# Mutating a nanobody against a sugar fermentation stimulation protein

The target is the sugar fermentation stimulation protein C-terminal domain-containing protein from Bacteroidota.

Target sequence: MVDIFAENDSEKCFIEVKNVTMKDGRYARFPDAVTTRGKKHLKTLMEVKKLGMRAVMLYVVQRMDVEIFVPARDIDLEYSKTLVEAYNMGVEIIPVQASVSPESIIISHKMPYKLNI

Starting nanobody, numbered sequentially along the chain: QVQLQESGGGLVQAGGSLRLSCAAAGRTSSIIAMGWFRQAPGKEREFVGTMLWAGGITYYADSVKGRFIISRDNAKNTVYLQMNSLKPEDTAVYYCAALAFTIRNNGFTDYWGQGTQVTVSS

Co-folded model of the target and the binder:
């Protein structure tokens, strides 16, 4: 089951959402514990890609004191390897910083990410 | 493409409670978060609280933590704001907002309700 579905006249897009709270220096990291469920969600996104649709892994980073999203390889290596696999299949990885202003629920500052550290 | 309808505003005495509702209609499957903002006369609109749609994670402004609770009814695409221990400074127009993923610009779009007046008297 996917968290979010979006469509227009020409595209369908499935989006999985993960809440990211862990800081390591300037890095935002996910997961904070081994997540079999998170791995299953990535595999679902890869199946979506095989069906010819867009698939997005959206990381909502709940802190402003970090600069780059990285998977937590040291906590869940299998999740990190699955994320790399999803990326190589064309799953779009979108980390955003959650910030709130008078104009928006979540100010989306897209964050850079690195998959191999 | 998302329409929001607030209800539940009104007049309430200080110390009292009030529950606001916001029903979402339209292409609601693209909603990522729903939340509440408020605007008092002569002031800028301020954040009250939001709920991330997936997982139900909530965020609150410091001024309402412990007094206001956001909840949702999954079957009805409705988010609620339970406002307890109300104070005169909570008087404002309360706006429901939704953040949705938008394929066309590969980004995020905010949708806003019309607002509902909450007045807290002493």

Every structure and every effect on binding described here comes from computation, not experiment.

## Design 1: S30K, I32P, T50I, L52F

The starting nanobody is the first incumbent, the design to beat. In its CDR1, S30 pairs backbones with target F5 and touches A6, while I32 meets target I4. In CDR2, T50 touches target I105 and L52 grazes V60. Is this variant a stronger binder?

Prediction: No, it is weaker. It has no reliable pose, so no contact explains the loss and no single mutation can be blamed.

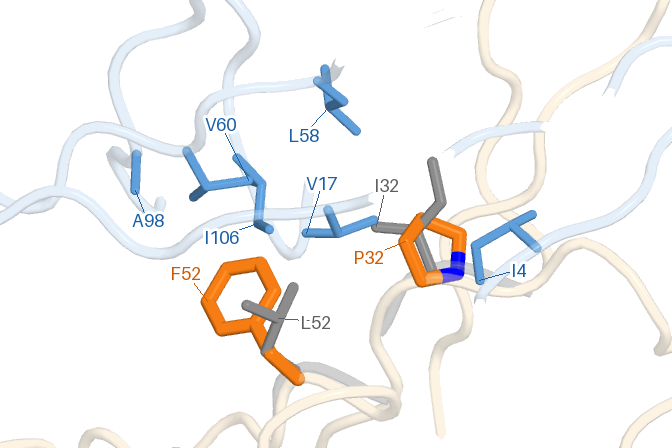
L52F and I32P, laid onto the earlier design's pose near target I4, V60 and I106, with old side chains gray, new ones orange and target residues blue. Throughout, dashed lines are the polar contacts of just the one model drawn; the text follows the consensus of the predictions, so the two can differ.

## Design 2: S29G, S30N, L99Y, F101I

The CDR1 serines both hydrogen-bond to the backbone of target F5. In CDR3, L99 touches target I106 and F101 touches I15. Is there any binding benefit from these mutations?

Prediction: None; they are a large liability. The variant cannot be placed with confidence, perhaps because backbone pairing and hydrophobic packing are disturbed together.

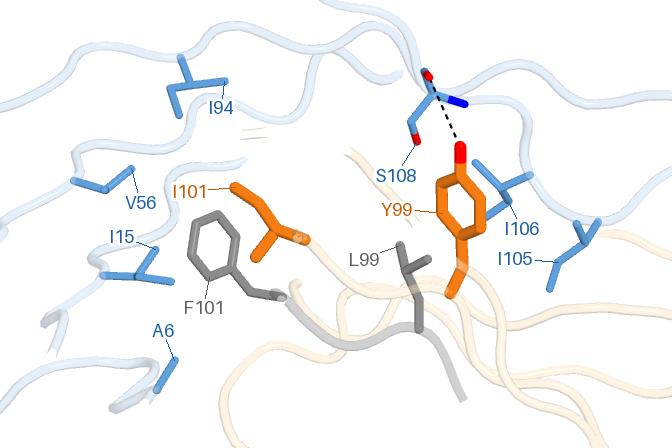
L99Y and F101I near target I15, I94, I105 and I106.

## Design 3: T102R

T102, in CDR3, has no lasting contact with the target. Can the T102R variant out-bind the incumbent?

Prediction: No, it ties. Arginine finds no steady partner either, which probably explains the tolerance. Nanobody L99 and F108 shift onto target I107.

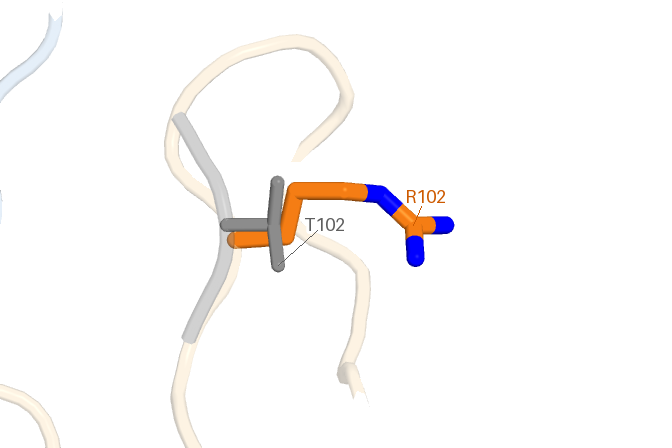
T102R, with no target residue close enough to draw.

## Design 4: R104E

R104, in CDR3, only brushes target N8. Is the R104E variant a stronger binder?

Prediction: No, it binds about as well. Glutamate rests against N8 and hydrogen-bonds to it, but such a bond may do little more than replace one to water.

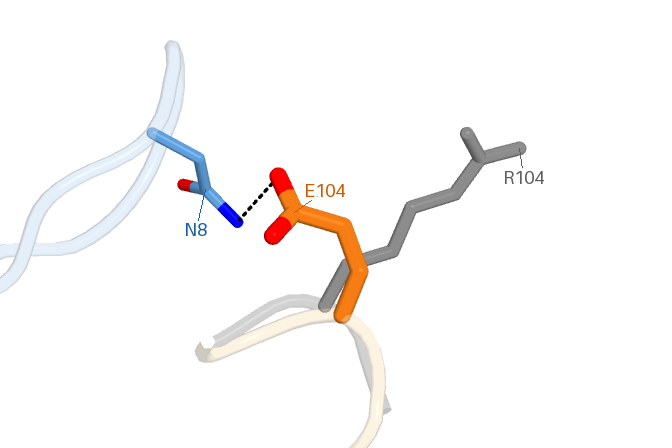
R104E beside target N8.

## Design 5: Y59Q

Y59, in CDR2, makes no consistent target contact. Does Y59Q bring any binding benefit?

Prediction: Yes, a benefit, and this becomes the incumbent. Glutamine, whose flexible side chain can donate and accept hydrogen bonds, forms one with Q62 in a target loop. Nanobody L99 and F108 also reach target I107, and the backbone of nanobody N105 bonds to target K110, so the gain may not be purely local.

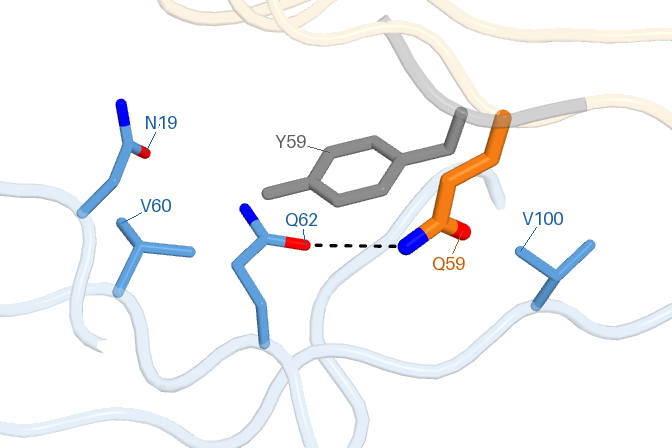
Y59Q near target N19, V60, Q62 and V100.

## Design 6: T50F, N106E

T50 touches target I105. N106, in CDR3, hydrogen-bonds to target R54 and E92, lies against I94 and bonds through its backbone to K110. Can this variant out-bind the incumbent?

Prediction: No, it falls short. F50 still meets I105. E106 forms salt bridges with R54 and K110 but sits near the like charge of E92. A neutral amide may suit these mixed charges better, though the bulk of F50 could also be responsible.

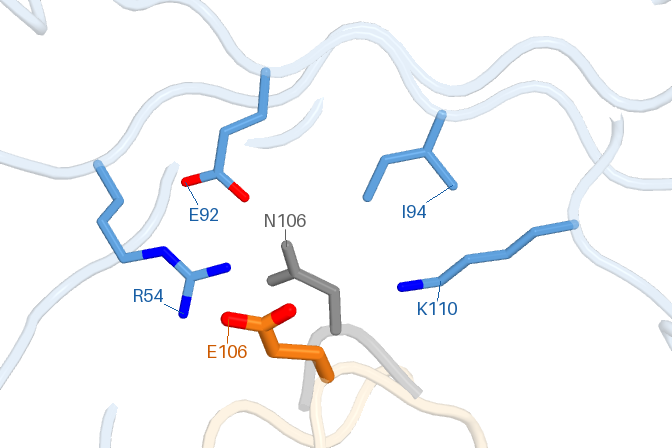
N106E among target R54, E92, I94 and K110.

## Design 7: S30T

S30 pairs backbones with F5, in a target strand, and touches A6. Is the S30T variant a stronger binder?

Prediction: No, it is weaker. Threonine keeps the A6 contact but loses the backbone bond, and nanobody S29 stops resting against F5. The added methyl branch probably nudges CDR1 out of alignment with the strand.

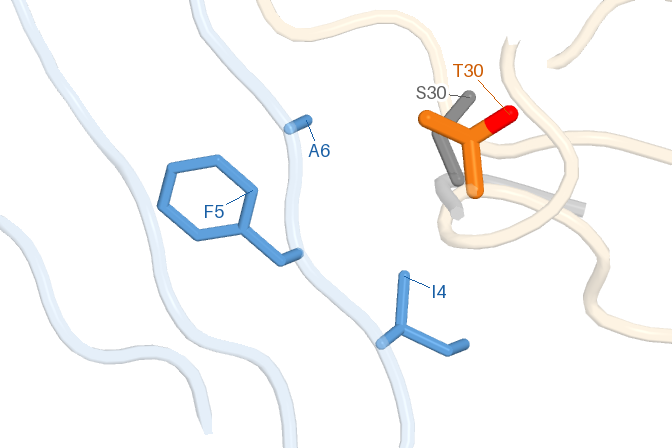
S30T beside target I4, F5 and A6.

## Design 8: D110E

In the incumbent, D110 of CDR3 only skims target E103, S104 and I105. Is there any binding benefit from D110E?

Prediction: No benefit, no harm. The longer side chain touches I105 and hydrogen-bonds to its backbone. The cost of drawing a charge away from water may cancel that gain.

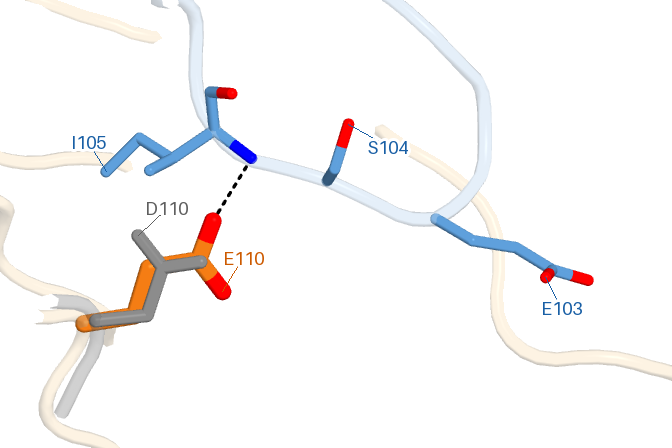
D110E beside target E103, S104 and I105.

## Design 9: L99Y, F101R

L99 lies against target I105, I106 and I107, and F101 against I15 and I94. Can this variant out-bind the incumbent?

Prediction: No, it falls far short, with no dependable pose. A bulkier, more polar tyrosine and a charged arginine both seem poor matches for isoleucines, but their effects cannot be separated.

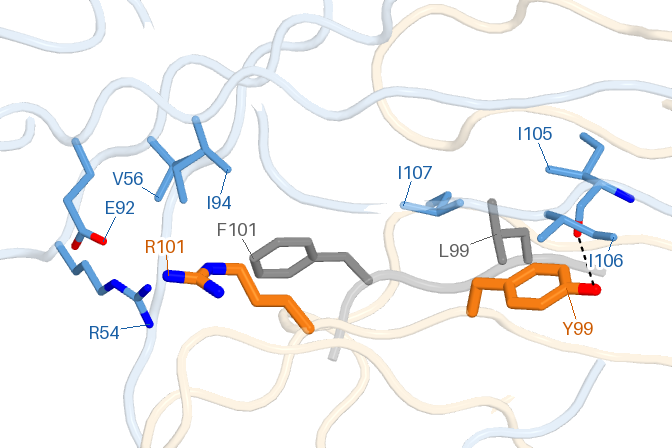
F101R and L99Y near target R54, I94, I105 and I107.

## Design 10: S29N, F101W, D110G

S29 hydrogen-bonds to the backbone of target F5, F101 meets I15 and I94, and D110 skims E103 to I105. Is this variant a stronger binder?

Prediction: No, it is much weaker, and its placement is uncertain. Tryptophan may be too large for the space phenylalanine fills, although either other mutation could contribute.

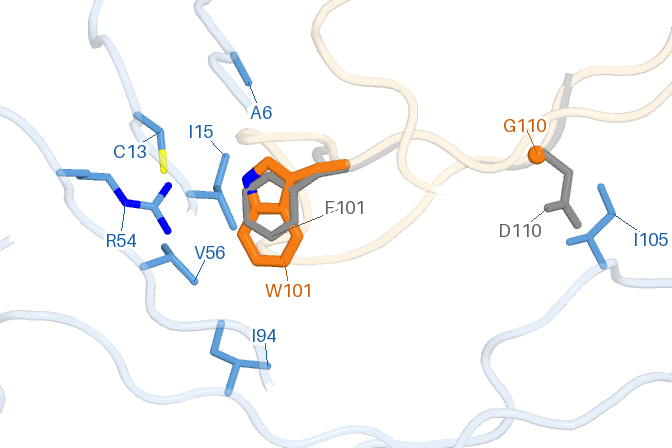
F101W and D110G near target I15, V56, I94 and I105.

## Design 11: R104E, D110Q

R104 now has no steady partner, and D110 makes only glancing contact with target E103 to I105. Does this pair bring any binding benefit?

Prediction: Yes, a benefit, and it becomes the incumbent. E104 again hydrogen-bonds to target N8. Q110 touches target S104 and I105 and bonds to the I105 backbone, offering glutamate's reach without its charge. R104E alone tied earlier, which points toward Q110 or the combination, but D110Q is not tested alone.

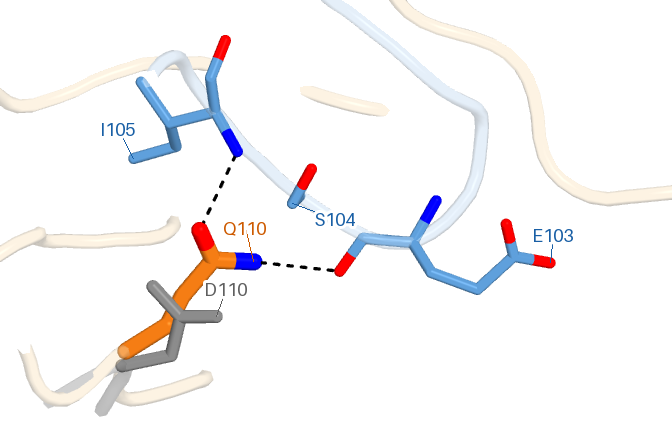
D110Q beside target E103, S104 and I105.

## Design 12: A97E

A97, at the base of CDR3, touches target I105. Can the A97E variant out-bind the incumbent?

Prediction: No, it falls short. Glutamate still touches I105, but nanobody Q59 loses its bond to target Q62, and nanobody I103 loses its backbone bond to target R54. A larger, charged side chain against isoleucine probably unsettles the wider fit.

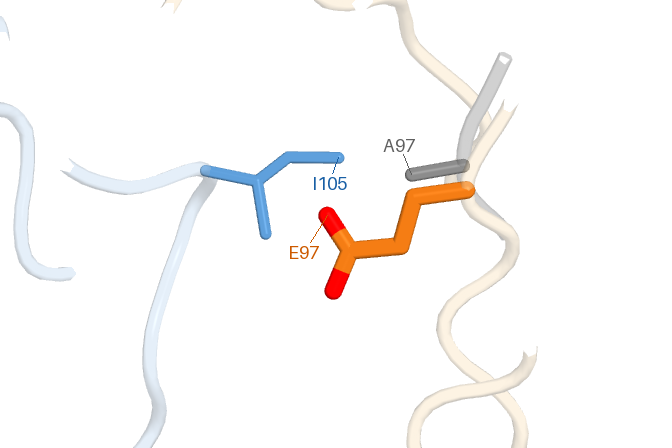
A97E against target I105.

## Design 13: Q59Y, I103L

Q59 hydrogen-bonds to target Q62. I103, in CDR3, nestles among target A6, E7, N8, E11 and C13, with a backbone bond to R54. Is this variant a stronger binder?

Prediction: No, it binds about as well. Leucine keeps the same packing partners but loses the R54 bond. Tyrosine trades the Q62 bond for contact with target V100, which may compensate. Glutamine at 59 therefore seems dispensable in this setting.

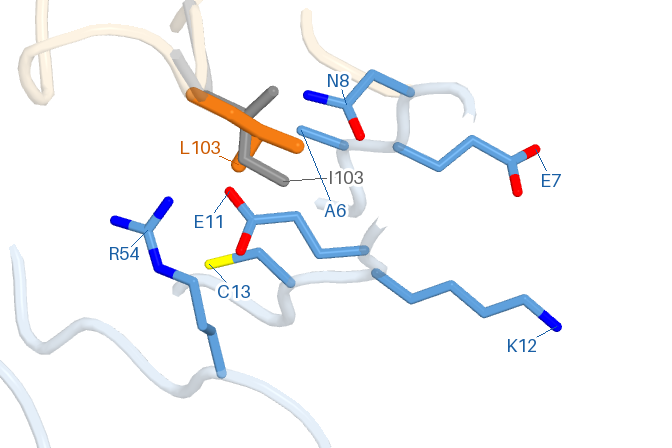
I103L among target A6, E7, N8, E11, C13 and R54.

## Design 14: L52H

L52 now rests against target N19 and V60. Is there any binding benefit from L52H?

Prediction: None; it is a liability. Histidine touches target I106 instead, and CDR3 loses links to target I94, R54 and E92. A polar ring probably suits the surface around V60 less well than a hydrophobic side chain.

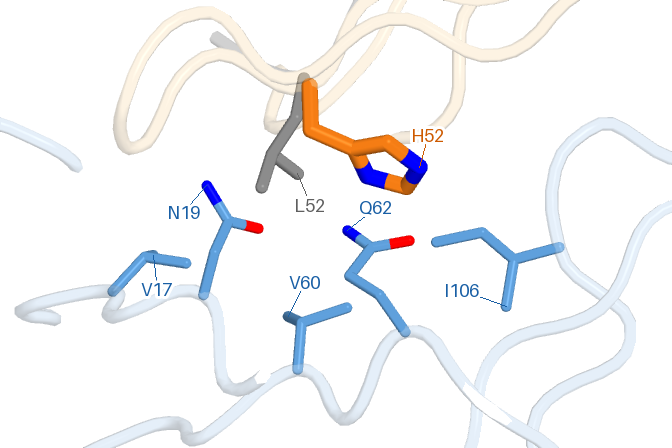
L52H near target N19, V60 and I106.

## Design 15: G35F, A97S, L99Y

G35, in CDR1, grazes target I105, A97 touches it, and L99 meets target I107. Can this variant out-bind the incumbent?

Prediction: No, it falls far short. F35 reaches I105 and Y99 spans I105 to I107, while S97 loses contact. CDR2 gives up links to target V60 and N19. The added rings may crowd the interface despite their new contacts.

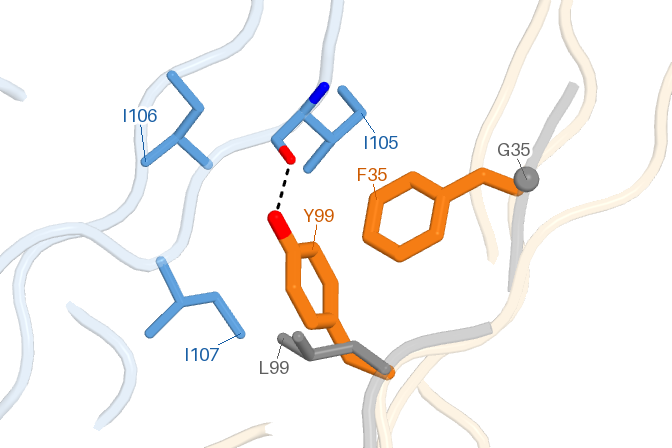
L99Y and G35F against target I105, I106 and I107.

## Design 16: M34V, N106G, Q110E

M34, in CDR1, brushes target I105. N106 engages target R54, E92, I94 and K110, while Q110 touches target S104 and I105. Is this variant a stronger binder?

Prediction: No, it is weaker. V34 remains marginal, and E110 hydrogen-bonds to S104 and the I105 backbone. G106 keeps only a faint contact with K110. Losing the asparagine's bonds is a plausible cause, though it is not isolated.

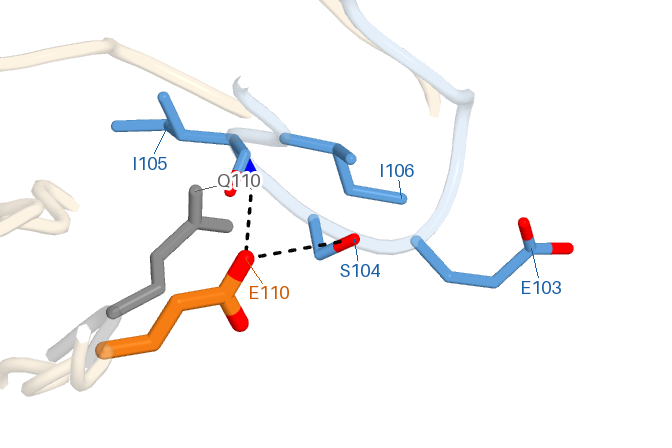
Q110E beside target E103, S104, I105 and I106.

## Design 17: L52F, L99Q, T102R, Q110D

L52 touches target N19 and V60, L99 meets I107, T102 has no steady partner, and Q110 lies against S104 and I105. Do these mutations bring any binding benefit?

Prediction: Yes, a benefit, and all are carried into the new incumbent. F52 spreads over target V60, Q62, A98 and I106. Q99 runs along target I105 to I107 and hydrogen-bonds to the I107 backbone. R102 stays unengaged, and D110 bonds to target S104. The broader coverage from F52 and Q99 may explain the gain, but neither is tested alone.

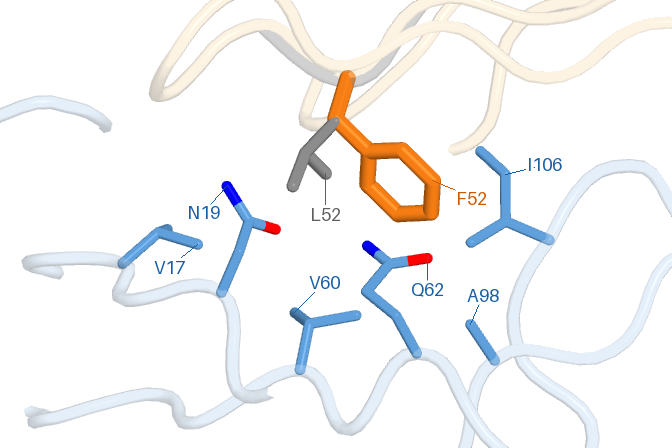
L52F near target V60, Q62, A98 and I106.

## Design 18: T50V, I57F, Q99L

T50 now only grazes target I105 and I106. I57, in CDR2, touches target N19, and Q99 lines I105 to I107, bonding to the I107 backbone. Can this variant out-bind the incumbent?

Prediction: Yes, it can, and it becomes the incumbent. V50 settles against I105, and F57 covers target N19, T21 and Q62. L99 gives up the hydrogen bond but keeps I105 and I107. Nanobody R45 gains a bond to the backbone of target E103, although nanobody E44 approaches that residue's like charge. Better nonpolar packing is a likely reason, with the credit undivided.

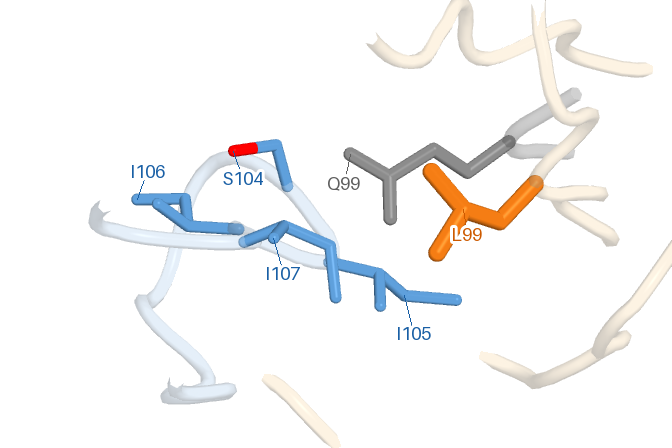
Q99L beside target S104, I105, I106 and I107.

## Design 19: G35V, F52S, I103W

G35 grazes target I105, F52 rests on V60 and Q62, and I103 sits among A6, E7, N8, E11 and C13. Is this variant a stronger binder?

Prediction: No, it is much weaker, and no trustworthy pose emerges. Serine removes a broad hydrophobic surface, while valine and tryptophan add bulk where room may be scarce. Any of these could matter.

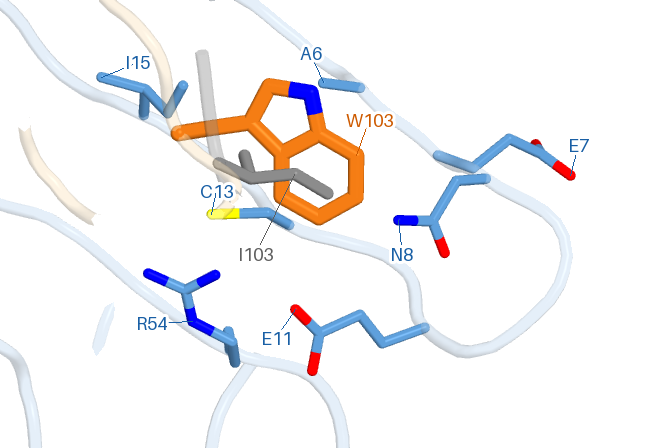
I103W near target A6, E7, N8, E11, C13 and R54.

## What this target wants from a binder

Design 18 is the best overall, predicted to bind far better than the start and with a confidently modelled interface. It carries T50V, L52F, I57F, Y59Q, T102R and R104E; positions 99 and 110 are back to their starting residues.

Final sequence: QVQLQESGGGLVQAGGSLRLSCAAAGRTSSIIAMGWFRQAPGKEREFVGVMFWAGGFTQYADSVKGRFIISRDNAKNTVYLQMNSLKPEDTAVYYCAALAFRIENNGFTDYWGQGTQVTVSS

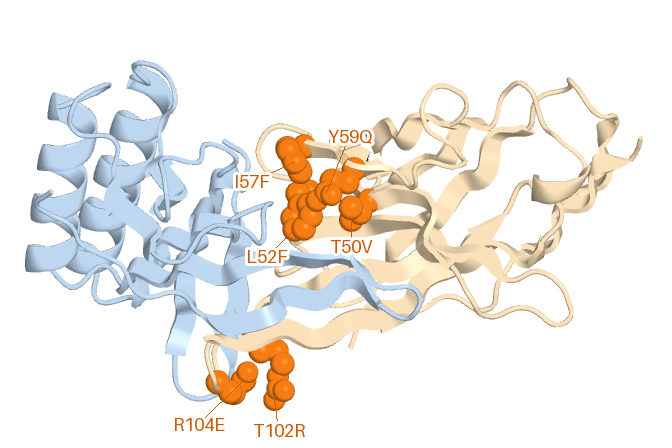
The final complex, target pale blue and nanobody pale orange, with side chains that differ from the start as orange spheres.

The predictions favor hydrophobic cover for the target's strands. Nanobody F37, V50 and L99 surround target I105, while nanobody F101 and F108 cover target I15, L58, V96 and I107. Nanobody position 103 suits isoleucine, and apparently leucine, beside target A6 and C13. In CDR2, phenylalanines at 52 and 57 cover target V60, Q62, N19 and T21, though both arrive alongside other mutations.

For polar contacts, the predictions favor serines at 29 and 30 against the backbone of target F5, and neutral N106 between target R54 and E92. Glutamine at 59 can reach target Q62. Nanobody positions 102, 104 and 110 are more forgiving.

The clearest things to avoid, each predicted to weaken binding alone, are threonine at 30, histidine at 52 and glutamate at 97. Enlarging G35, placing tyrosine at 99 or replacing F101 always accompanies a large predicted loss, though only in combination with other mutations.